Substitutions in a minibinder against ethanolamine-phosphate cytidylyltransferase

The target is ethanolamine-phosphate cytidylyltransferase from Bilateria: MATTQTIIEFAEGRAPRPTDKIVYVCGAFDLFHIGHLSFLEEAAKLGDYLIVGILNDQIINEYKGSNHPIMSLHERVLSVLAYKPVNEVVIGAPYCVSDDIIDRFNISVVCQGSRVPHHDKSGNDPFEAPKRRGIYCEVDSGSDMTTEKIIERIIEHR

The starting binder is: MTLRERILRAAERIERILDLLGPEPYEGASSPEDFELYRRFVRRLRKLARELIALARSGGDWRKVFRARR

All structures and outcomes here are computed predictions rather than measurements, and real binding may differ.

The first candidate makes the substitution G28→L in the starting binder, which serves as the template until bettered. The glycine only grazes target I34 and M145. The change is predicted to be damaging. Leucine reaches target M145 and R153, but binder Y26 loses M145, suggesting that the two binder residues compete in this background.

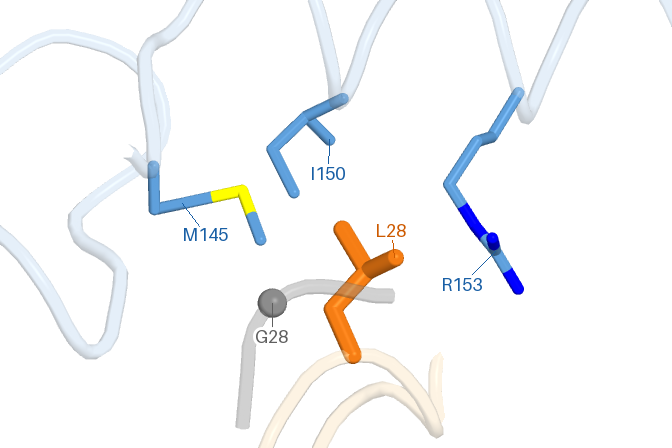
G28→L beside target M145, I150 and R153, with the old residue gray, the new orange and the target blue. In every panel, a dashed line is a polar contact in that particular model; the text follows the consensus of the predictions, so the two can differ.

R6→H/R13→Y/R69→M replaces three arginines: R6 rests on target H74, while R13 and R69 form salt bridges with target E75 and E88. The set is predicted to destabilize the complex severely. No reliable binding arrangement emerges, possibly because those charge pairs are gone.

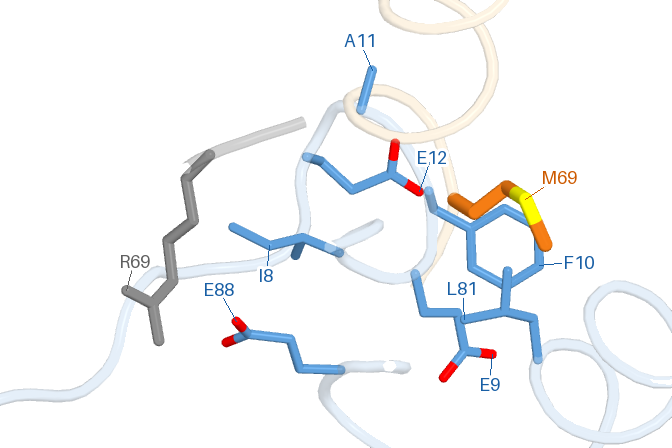
R69→M overlaid on the template's pose, near target I8 and E88.

In L3→Y/R44→L/F66→L, the original L3 brushes target Q5 and H74, R44 bonds to target E9 and the A82 backbone, and F66 lies against target I7 and L81. The result is predicted to be very harmful. The binder has no dependable placement, and the blame cannot be divided.

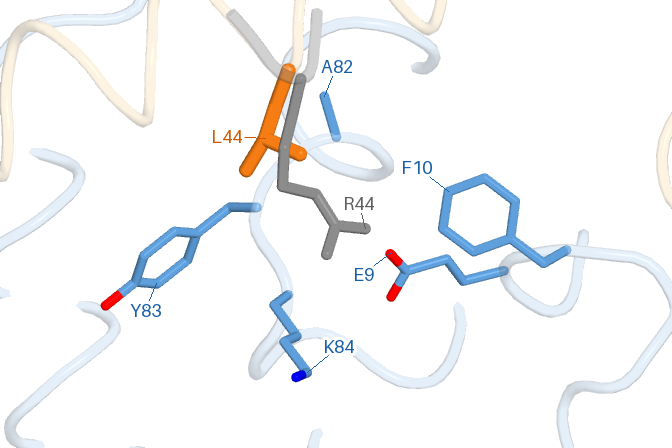
R44→L overlaid on the template's pose, near target E9, A82 and K84.

R9→K/R13→Y/R44→I alters R9, which skims target E75, along with R13's salt bridge to that glutamate and R44's bonds to target E9 and A82. This is predicted to be highly damaging. The pose becomes uncertain, perhaps because neither tyrosine nor isoleucine can pair with an acid as arginine does.

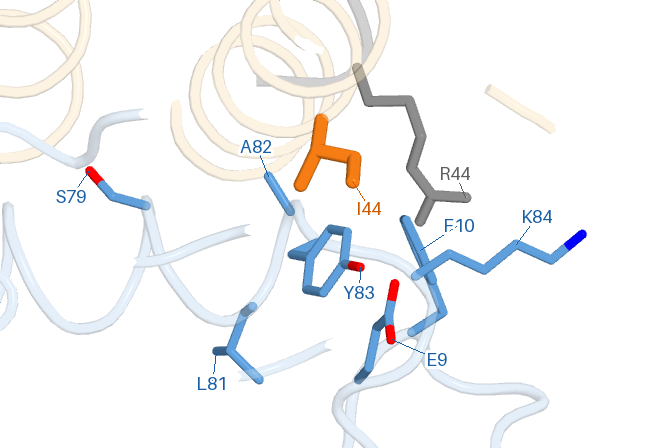
R44→I overlaid on the template's pose, near target E9, F10 and A82.

Next comes A29→I/L37→R/F41→Y. Binder A29 hardly reaches target I34, binder L37 meets target L37, and F41 sits among target F32, L37, S79, A82 and Y83. The modelled interface improves, and this candidate becomes the template. I29 contacts target I34, R37 bonds to target S38 and pairs with E41, and Y41 hydrogen-bonds to the target's S79 backbone. Adding polar bonds while keeping aromatic packing plausibly helps, though no single substitution can be credited.

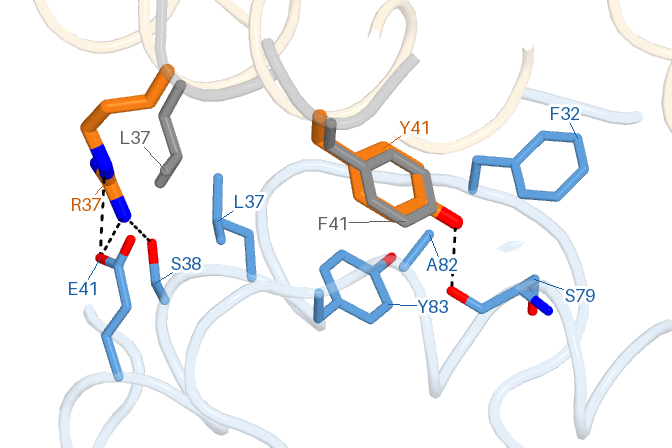
F41→Y and L37→R among target F32, S38, E41, S79 and Y83.

P25→I removes a first-helix proline whose backbone hydrogen-bonds to target R153. It is predicted to be advantageous and is carried forward. Isoleucine makes no lasting target contact, but binder Y38 gains target H33, I34 and a bond to the F32 backbone, while binder I17, L18 and L21 leave F32. The benefit seems indirect, perhaps from relaxing proline's backbone restraint.

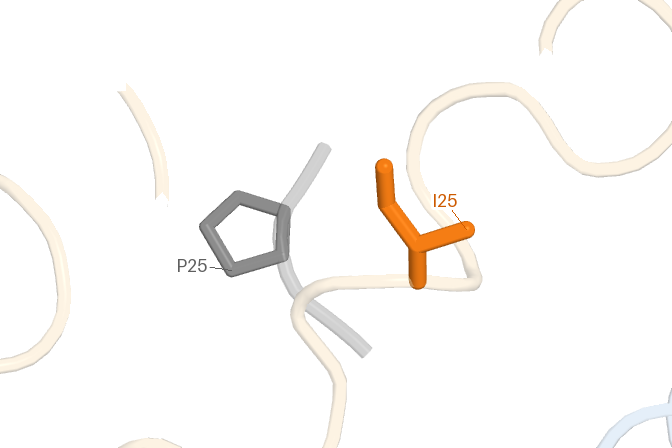
P25→I with the old binder overlaid on the new pose and no target residue close enough to draw.

G28→L returns on this template, where the glycine lightly touches target M145 and R153. Here it is predicted to be tolerated, without clear gain, and is not kept. Leucine lies against target M145, I150 and R153, but binder I29 and Y38 lose target I34, which may cancel the benefit.

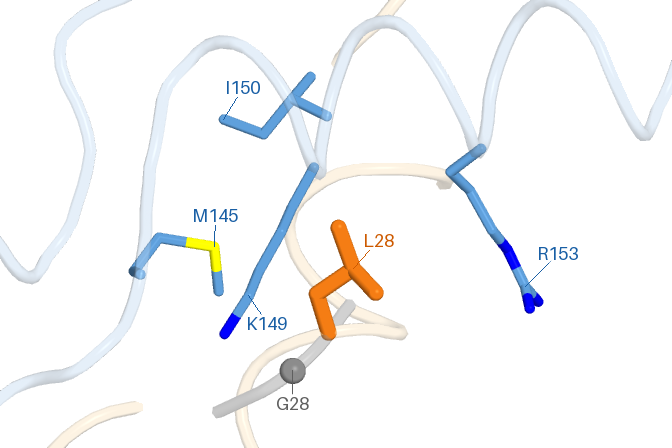
G28→L beside target M145, K149, I150 and R153.

E24→T shortens a first-helix residue that leans on target H157. The substitution is predicted to destabilize the complex greatly. No trustworthy pose remains, an effect that the glutamate's modest contact does not explain.

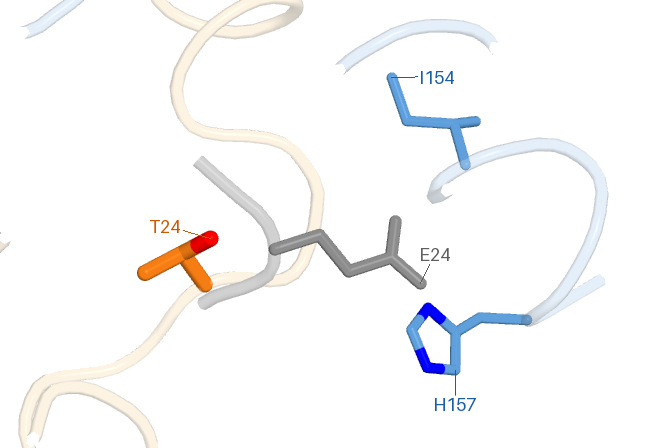
E24→T overlaid on the template's pose, near target I154 and H157.

D34→E lengthens a second-helix side chain resting on target I34. The modelled interface deteriorates sharply. Glutamate only skims target I34 and S38, and the distant binder V65 and R67 lose backbone bonds to target A11 and E9. Since the charge is unchanged, length is the likelier problem.

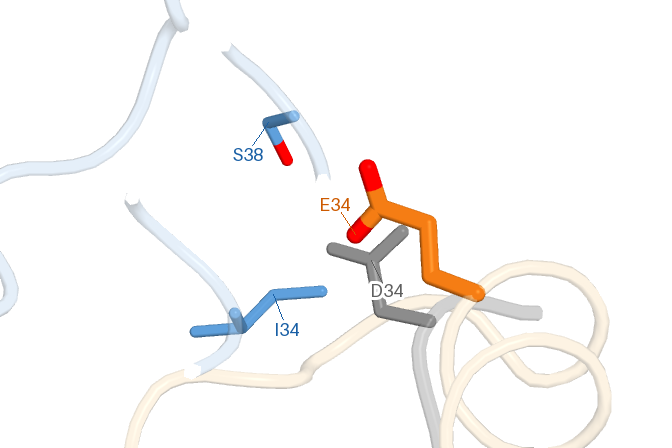
D34→E beside target I34 and S38.

G28→S/D34→V/R67→Y changes the glycine near target M145, the aspartate on target I34, and a strand arginine bonded to target E9, A11 and G13. The combination is predicted to be harmful. Serine makes little contact and valine retains target I34, while tyrosine pairs its backbone with target I8 instead of E9. Binder R69 also loses its backbone bond to target I7, so disturbed strand pairing may contribute.

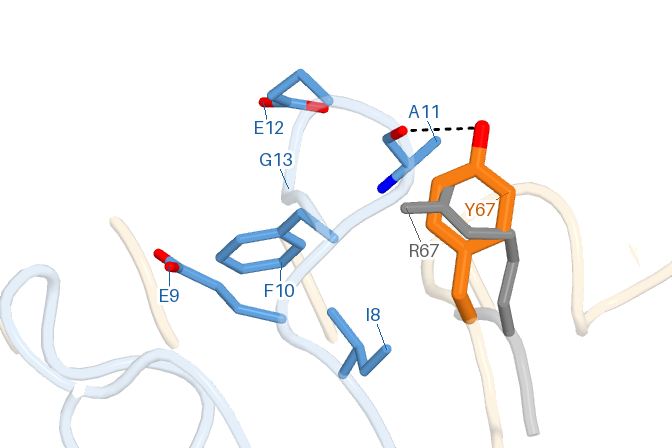
R67→Y alongside target I8 through G13.

With A10→Y/R13→K/R44→F, the residues replaced are an alanine against target H74 and E75, and the arginines bonded to target E75 and A82. This candidate is predicted to be severely damaging. Its placement is unresolved; crowding at position 10 and the loss of R44's hydrogen bond are both possible causes.

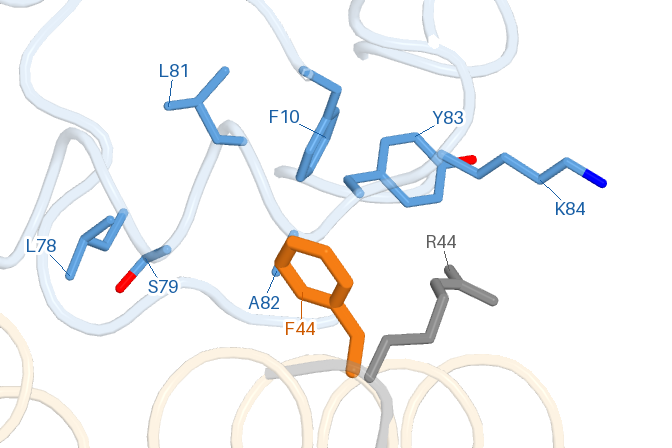
R44→F overlaid on the template's pose, near target F10, A82 and K84.

R37→M/Y41→T/R67→N exchanges the binder's partners for target S38 and E41, for the pocket around target S79, and for target E9. It is predicted to destabilize the complex strongly. The binder finds no convincing pose, plausibly because salt bridges and aromatic packing disappear together.

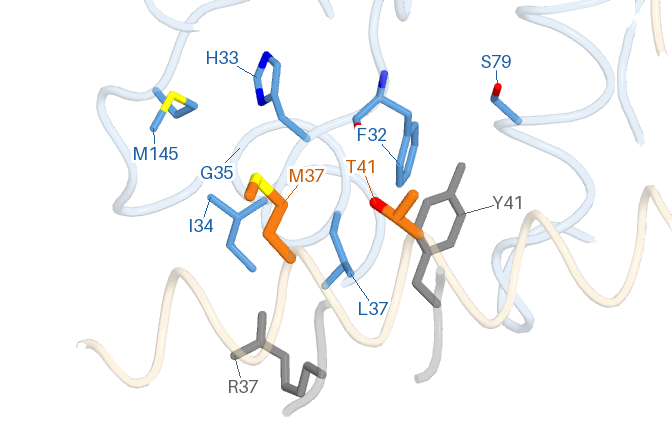
Y41→T and R37→M overlaid on the template's pose, near target F32, L37 and S79.

G28→F/I29→A/Y41→F enlarges the glycine near target M145 and reverts the residues touching target I34 and bonding to the S79 backbone. The modelled interface deteriorates markedly. F28 reaches target M145, I150 and R153, but A29 loses steady contact, and F41 fills its pocket without a hydrogen bond. Binder R44 also releases the target's A82 backbone. These losses may outweigh the added packing.

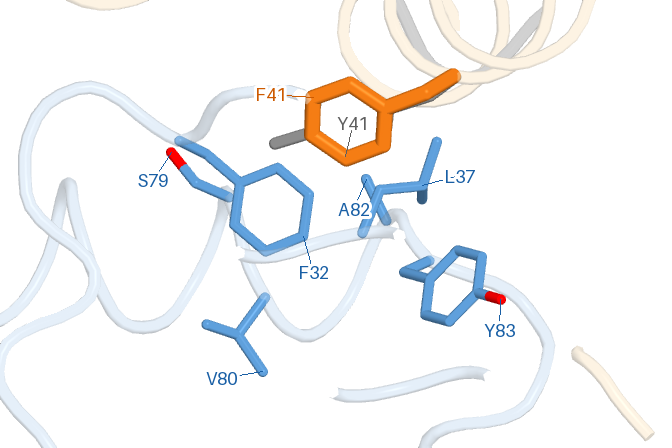
Y41→F among target F32, L37, S79, A82 and Y83.

L48→H replaces a second-helix leucine lying against target F10 and A82. The substitution is predicted to be harmful. Histidine keeps only F10, and binder R67 loses its bonds to target E9. A polar ring probably suits this nonpolar patch less well than leucine.

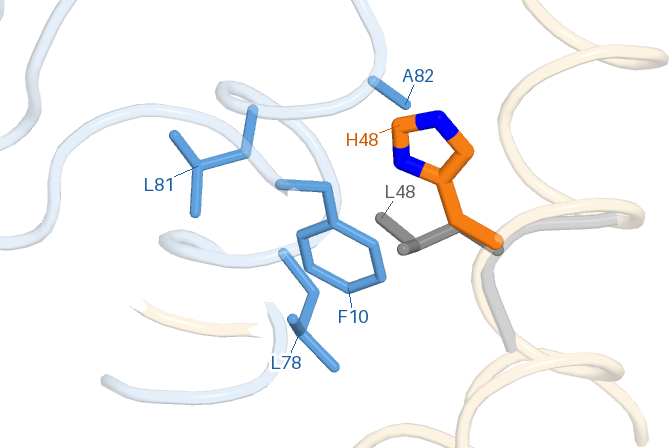
L48→H near target F10, L78, L81 and A82.

E24→T/G28→L/F66→I changes the glutamate on target H157, the glycine near target M145 and R153, and a phenylalanine against target I8, F10, L78 and L81. Together they are predicted to stabilize the complex, giving a new template. T24 contacts target R153, I154 and H157, L28 covers target M145, I150 and R153, and I66 retains target I8 and L81. Binder I25 now reaches target I150. On the preceding template, E24→T alone is predicted to be very harmful and G28→L harmless, so the substitutions may cooperate, although F66→I is never tested alone.

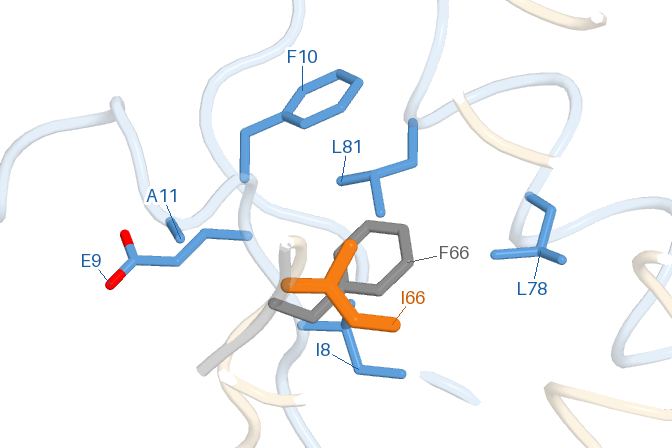
F66→I near target I8, F10, L78 and L81.

A10→R/L45→F/R69→H alters the alanine against target H74 and E75, a leucine on target S79 and A82, and the arginine paired with target I7 and E88. The set is predicted to be highly damaging. No reliable pose results, perhaps because larger side chains crowd the target helix while a salt bridge is lost.

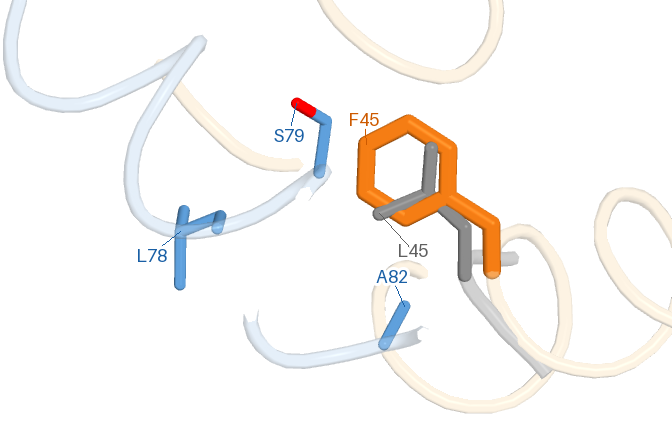
L45→F beside target L78, S79 and A82.

R44→L, now on its own, replaces the arginine that bonds to the target's A82 backbone and rests against A82 and K84. The modelled interface deteriorates greatly, and the template stands. The binder shifts, leucine meets target A11, and binder T24, V65 and I66 lose contacts. Arginine's hydrogen bond, which leucine cannot supply, probably helps position the whole binder.

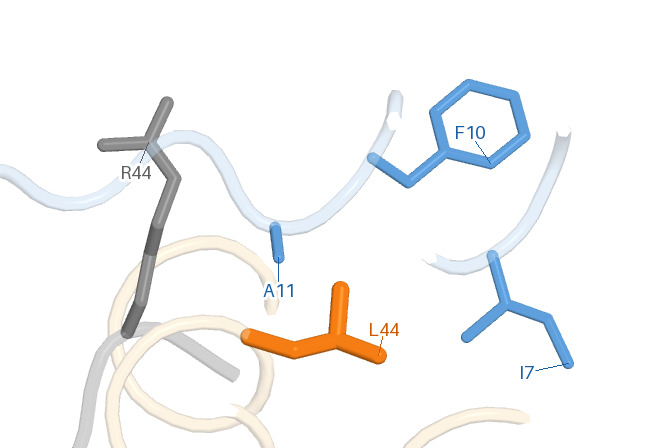
R44→L with the old binder overlaid on the new pose, near target I7, F10 and A11.

The best design carries E24→T/P25→I/G28→L/A29→I/L37→R/F41→Y/F66→I, and its confidently modelled interface improves greatly on the start: MTLRERILRAAERIERILDLLGPTIYELISSPEDFERYRRYVRRLRKLARELIALARSGGDWRKVIRARR

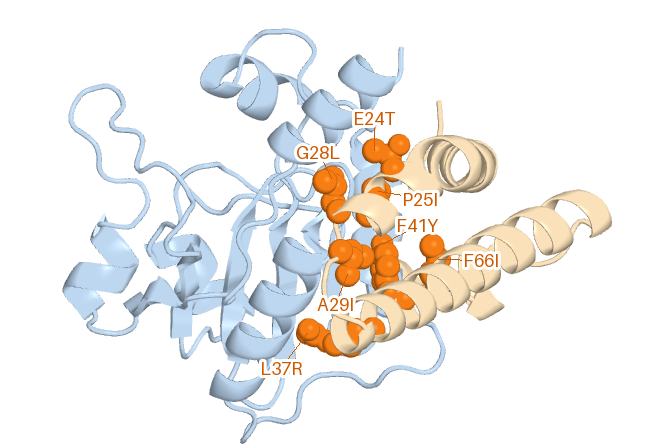
The final complex, with the target pale blue, the binder pale orange and substituted side chains as orange spheres.

The predictions favor a nonpolar core over target L78, S79, L81 and A82 and the nearby I8 and F10, supplied by binder I7, I14, L45, L48, L52 and I66. Beside it, they favor tyrosine at binder position 41 and arginine at 44, both hydrogen-bonded to the target backbone. Binder arginines 13, 37, 67 and 69 meet target E75, E41, E9 and E88, respectively, though their value is inferred only from combined substitutions. The binder backbone from 65 to 69 pairs with target I7, E9 and A11. At the patch around target I150 and R153, the predictions prefer binder I25 to proline, and favor T24 and L28 when introduced together with I66.

They disfavor a hydrophobic replacement for binder R44, histidine at 48, glutamate at 34 and threonine at 24 on its own. Bulkier residues at 10 or 45 are also suspect, although they appear only alongside other substitutions.